# Fitting a helical minibinder to a HicA family toxin

The surface covered by the binder ran from a set of strands onto neighboring helices, mixing hydrophobic side chains with lysines and arginines. It belonged to a HicA family toxin from a bacterial type II toxin-antitoxin system.

Our target: MARRFSRKSKDLLKALRRLGYTLHRGRGDHTKVLFIAPCADGSDFKFSFPVDRGEIPEGTFRAMLNQAGGLNEEQLLGALEGTFTETDYRALIASRTRTELLRLTMGRRFRS

Our starting binder, 67 residues long: QTLAQLLAEFREMLRLARERVADFRRRLRRRRSGEERREDEQNFRMFKSFFQENAELLVSEIAAAAA

Every structure and binding effect you will meet here was predicted by computation, and none was measured.

On the binder's first helix, Met13 and Leu16 lay against target Leu102 and Met106. On its second, Met46 nestled among target Phe49, Pro50, Ala63, Met64 and Gln67. Binder Glu9 and Glu61 both formed salt bridges with target Arg98. Each mutant was built from, and compared with, the best design so far, which I'll call the template.

## Phe47→Asn

In this mutant, predicted recognition of the target was poorer than in the template. On the second helix, Phe47 had rested against target Met106. The mutant could not be placed reliably, but a small amide probably made a poor partner for methionine.

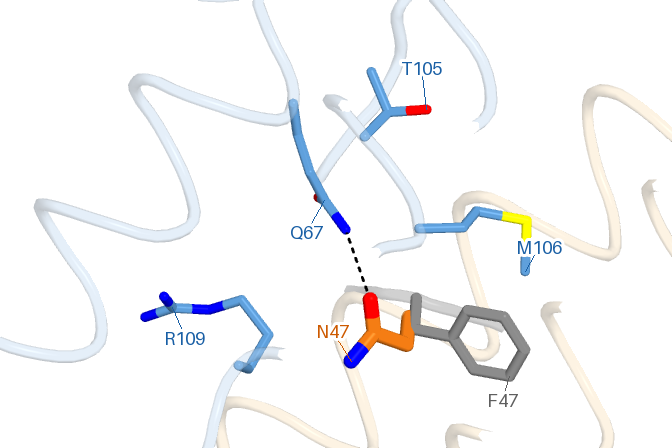
Phe47→Asn, with the old side chain gray, the new one orange, and target Gln67, Thr105, Met106 and Arg109 blue. The close-ups each come from a single predicted structure, whose polar contacts are dashed; the text goes by what most predictions agree on, which may be fewer bonds.

## Glu39→Asp

Shortening this second-helix acid left modelled binding about as it was. Glu39 had touched target Pro57 and Gly59, hydrogen-bonding to the glycine's backbone. Aspartate kept the proline contact and bonded to target Thr60 instead, apparently an even trade. The template stayed.

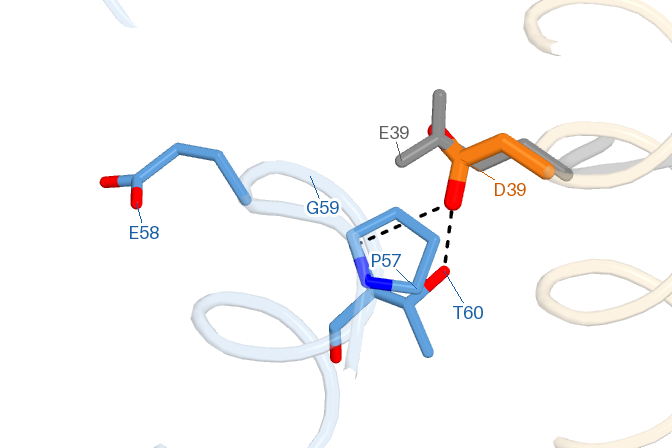
Glu39→Asp beside target Pro57 through Thr60.

## Glu39→Lys

Reversing the charge brought a loss of predicted affinity. No dependable arrangement emerged, though lysine plausibly suited this backbone-lined spot poorly because its side chain cannot accept hydrogen bonds.

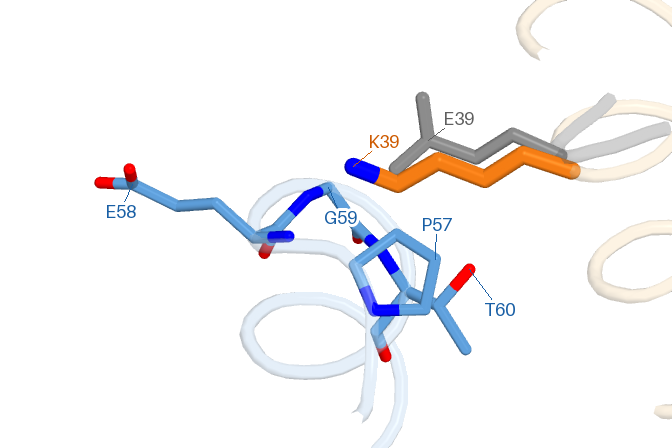
Glu39→Lys, overlaid on the template's pose, with target Pro57 through Thr60.

## Glu39→Phe

With phenylalanine here, computed recognition was poorer than the template's. Its contacts were uncertain, but I suspect a bulky, nonpolar ring was a bad match for the target's polar backbone.

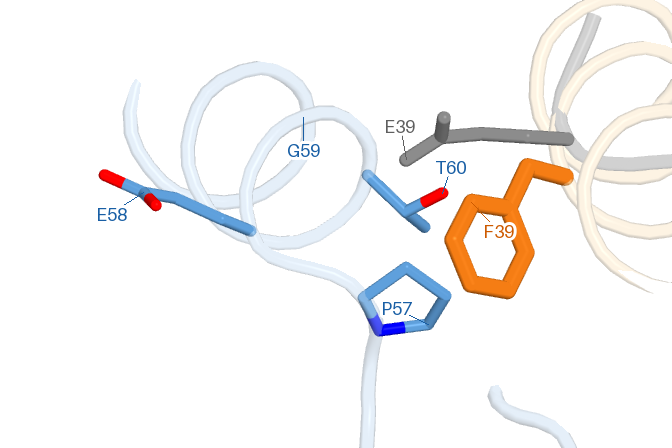
Glu39→Phe beside target Pro57 through Thr60.

## Glu12→His

This first-helix substitution weakened predicted binding. Glu12 had only grazed target Thr99 and Arg103, and the mutant's placement was unclear, so contacts explained little. Losing a negative charge near arginine may have contributed.

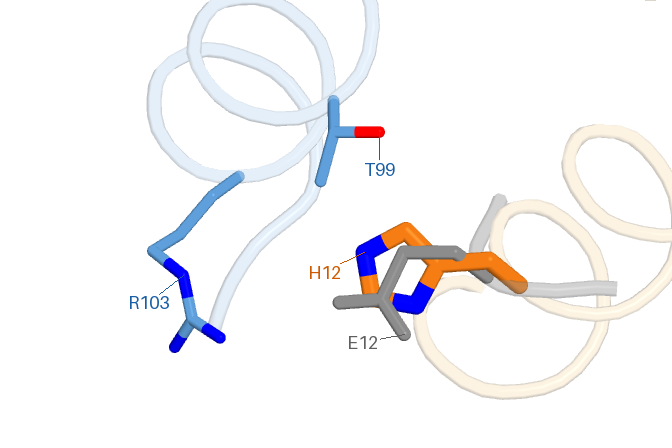
Glu12→His with target Thr99 and Arg103.

## Asn43→Gln

This mutant gave a large gain in predicted affinity and became the template. From the second helix, Asn43 had hydrogen-bonded to target Thr60. Glutamine leaned against that threonine and bonded to the backbone of target Gly59. One extra methylene seemingly gave the amide a more useful reach.

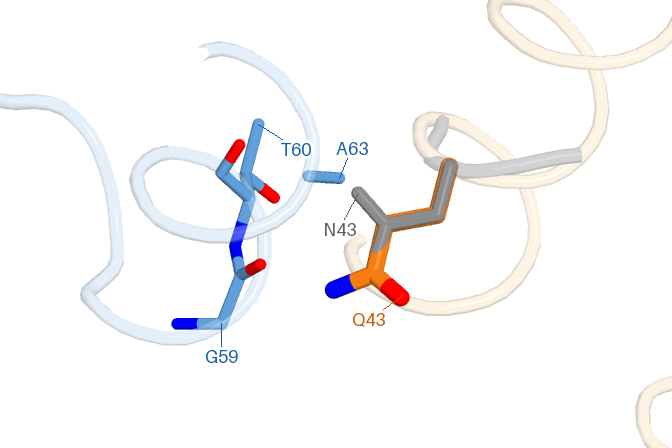
Asn43→Gln with target Gly59, Thr60 and Ala63.

## Glu61→Lys

Here modelled recognition was far poorer than in the template. A salt bridge from the second helix to target Arg98 gave way to two neighboring positive charges, which presumably repelled each other. Some first-helix contacts disappeared too, including a salt bridge between binder Glu12 and target Arg103.

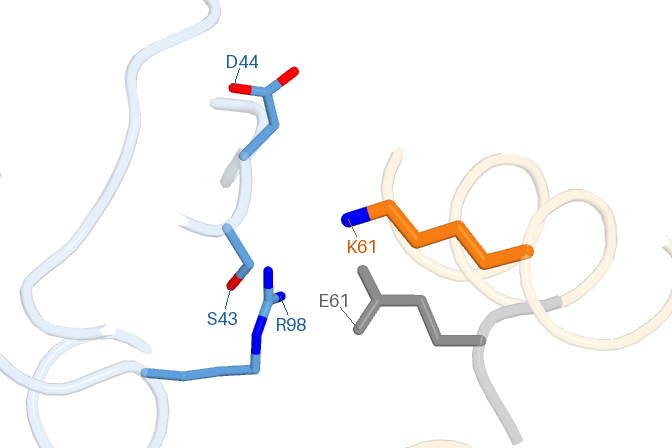
Glu61→Lys with target Ser43, Asp44 and Arg98.

## Leu6→Thr, Glu12→Ala, Arg20→Ile and Arg26→Lys

Together, these first-helix substitutions greatly weakened predicted binding. In the template, Leu6 had brushed target Arg98, Glu12 had paired with target Arg103, Arg20 had hydrogen-bonded to the backbone of target Met106, and Arg26 had no steady partner. The mutant yielded no trustworthy complex. Alanine and isoleucine could not have supplied those polar links, but I cannot blame any one substitution.

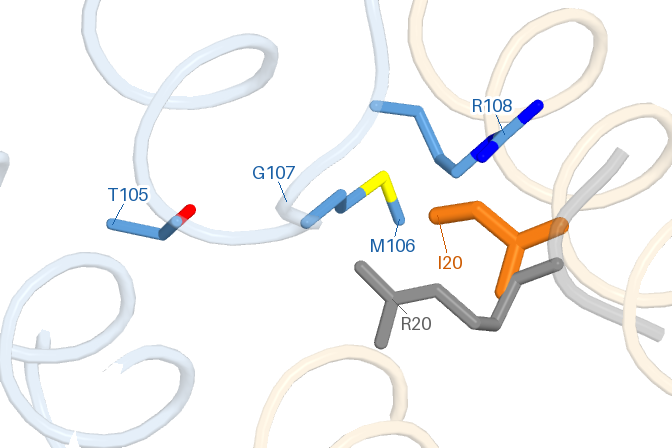
Arg20→Ile with target Thr105 through Arg108.

## Glu12→Tyr

Tyrosine gave roughly equal predicted affinity and was not kept. The salt bridge to target Arg103 was replaced by packing against target Thr99 and Leu102, while binder Leu16 lost touch with that arginine. The new packing may have repaid the lost charge, as histidine on the earlier template apparently had not.

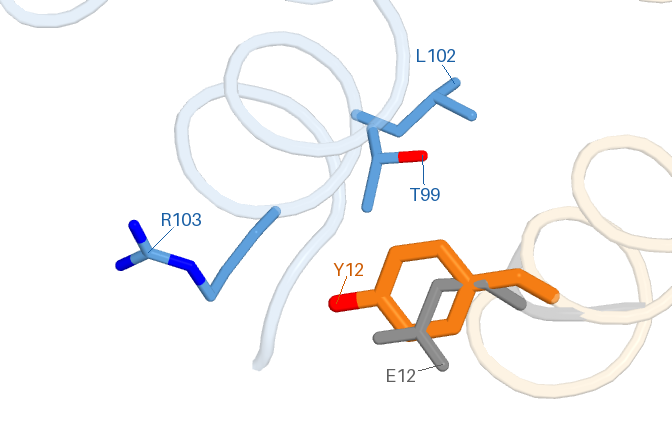
Glu12→Tyr with target Thr99, Leu102 and Arg103.

## Leu57→Phe

In this mutant, computed recognition fell far below the template's. Leu57, on the second helix, had lain against target Lys46. Without a reliable model of the new contacts, I can only suggest that the rigid ring was too bulky there.

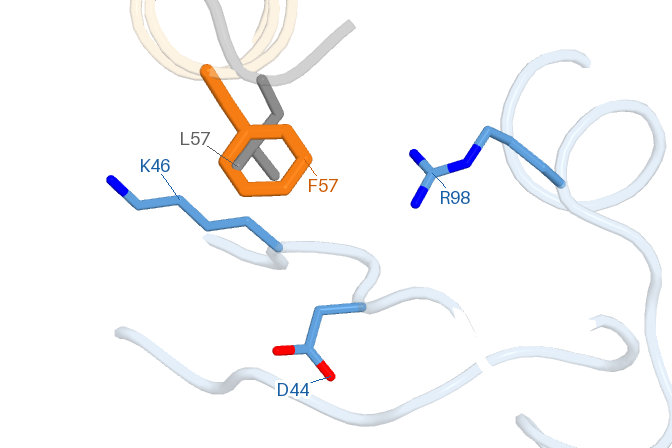
Leu57→Phe with target Asp44, Lys46 and Arg98.

## Glu39→Leu

Leucine sharply weakened modelled binding. In this template, Glu39 had touched target Pro57 and bonded to the backbones of target Gly59 and Thr60. The mutant's position was unresolved, but the result again suggested that this spot disfavored hydrophobic side chains.

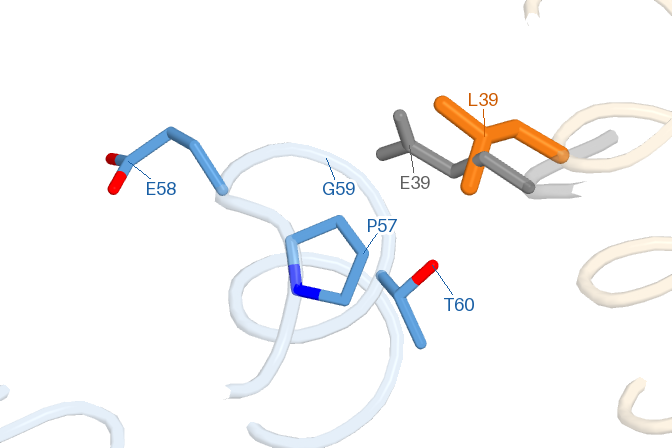
Glu39→Leu beside target Pro57 through Thr60.

## Leu58→Met

This second-helix substitution brought a gain in predicted affinity and joined Gln43 in the template. Both side chains packed against target Arg98, while the backbone of binder Phe47 gained a hydrogen bond to target Gln67. Flexible methionine may have let the helix settle better, though the local contacts did not show why.

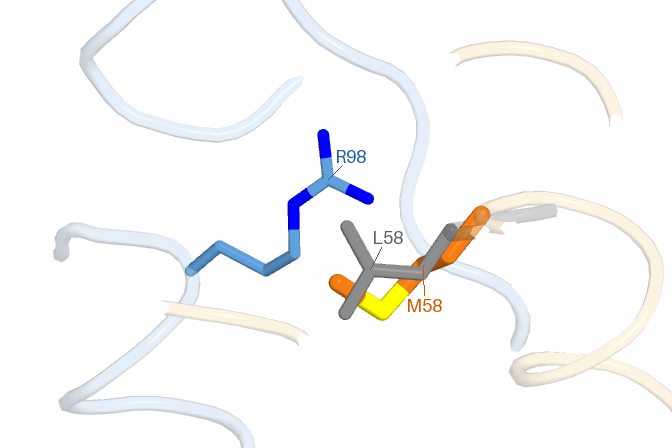
Leu58→Met with target Arg98.

## Glu39→Gln

With glutamine, predicted recognition about equalled that of the template, which stayed. The contact with target Pro57 survived, the backbone hydrogen bonds went, and binder Gln42 gained a bond to target Thr60. Neither the charge nor those backbone bonds therefore seemed essential, provided an acid or amide occupied the position.

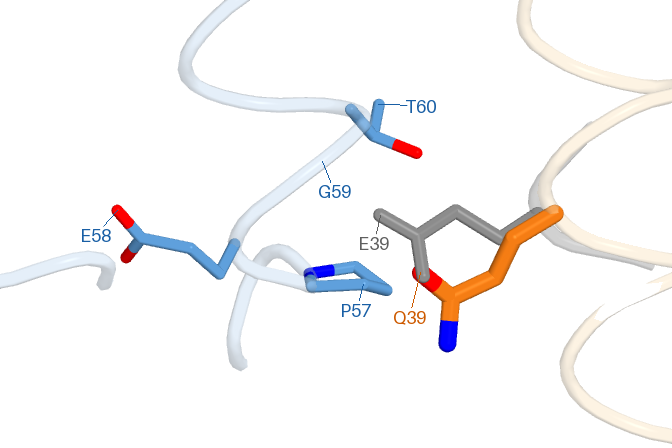
Glu39→Gln beside target Pro57 through Thr60.

## Phe50→Gly

Removing this second-helix ring strengthened modelled binding, and the mutant became the template. Phe50 had contacted target Phe45, Gln67, Thr105 and Met106, whereas glycine only skimmed the surface. However, binder Ser49 now hydrogen-bonded to the side chain and backbone of target Ser48. Binder Arg20 picked up target Arg109, although it and binder Gln43 lost their bonds to the target's backbone. Glycine usually costs both packing and helix stability, so perhaps the compensation was a closer approach to the target's strand.

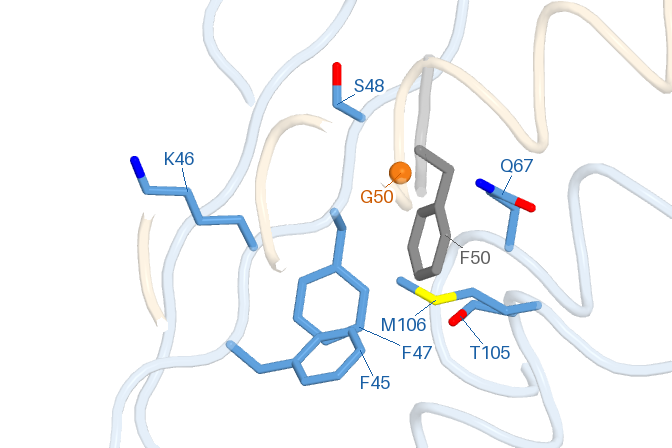
Phe50→Gly with target Phe45 through Ser48, Gln67, Thr105 and Met106.

## Glu53→Ala

Predicted affinity came out about level, and the template kept its glutamate. On the second helix, Glu53 had touched target Ser48 and formed a salt bridge with target Lys46. Alanine retained only packing against the lysine, suggesting that this bridge added little.

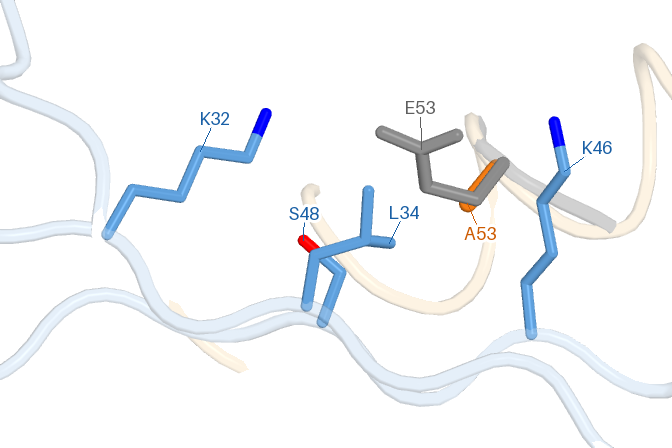
Glu53→Ala with target Lys32, Leu34, Lys46 and Ser48.

## Glu9→Asp, Glu35→Arg, Gln42→Phe and Gln52→Arg

In this mutant, computed recognition improved over the template, and all four substitutions were kept. Asp9 preserved the salt bridge to target Arg98, remained near the like-charged target Asp41, and added a hydrogen bond to target Thr99. On the second helix, Gln42 had bonded to target Asp52 and touched target Thr60; phenylalanine spread across target Pro50, Asp52, Thr60 and Met64. Binder positions 35 and 52 had no steady contacts before or after. Meanwhile, hydrogen bonding to target Thr60 passed from binder Glu39 to binder Gln43. The ring and the aspartate were plausible contributors, but neither was tested alone.

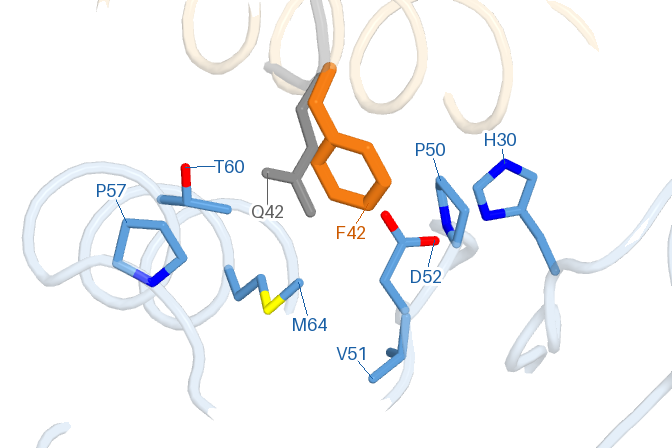
Gln42→Phe with target His30, Pro50, Val51, Asp52, Pro57, Thr60 and Met64.

## What this target wanted

That mutant was the best design overall, predicted to bind far better than the start. It carried Glu9→Asp, Glu35→Arg, Gln42→Phe, Asn43→Gln, Phe50→Gly, Gln52→Arg and Leu58→Met.

Its sequence: QTLAQLLADFREMLRLARERVADFRRRLRRRRSGRERREDEFQFRMFKSGFRENAELMVSEIAAAAA

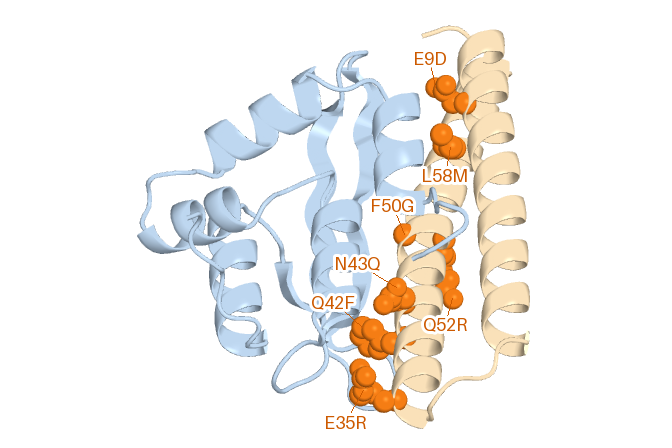
The final complex, with the target pale blue, the binder pale orange, and side chains that differ from the start as orange spheres.

The design the predictions favored had two hydrophobic anchors. Binder Met13, Leu16, Phe47 and Phe51 covered the target's Leu102 and Met106 patch, while binder Phe42 and Met46 covered the area around target Pro50 and Met64. Target Arg98 was met by acids at binder positions 9 and 61 and methionine at 58. The predictions also favored glutamine at binder position 43, against target Thr60, and glycine over phenylalanine at binder position 50. Elsewhere on the binder, they accepted an acid or glutamine at 39, glutamate or tyrosine at 12, and glutamate or alanine at 53.

They argued against giving the binder lysine at 61, lysine or a hydrophobic side chain at 39, histidine at 12, asparagine at 47, or phenylalanine at 57.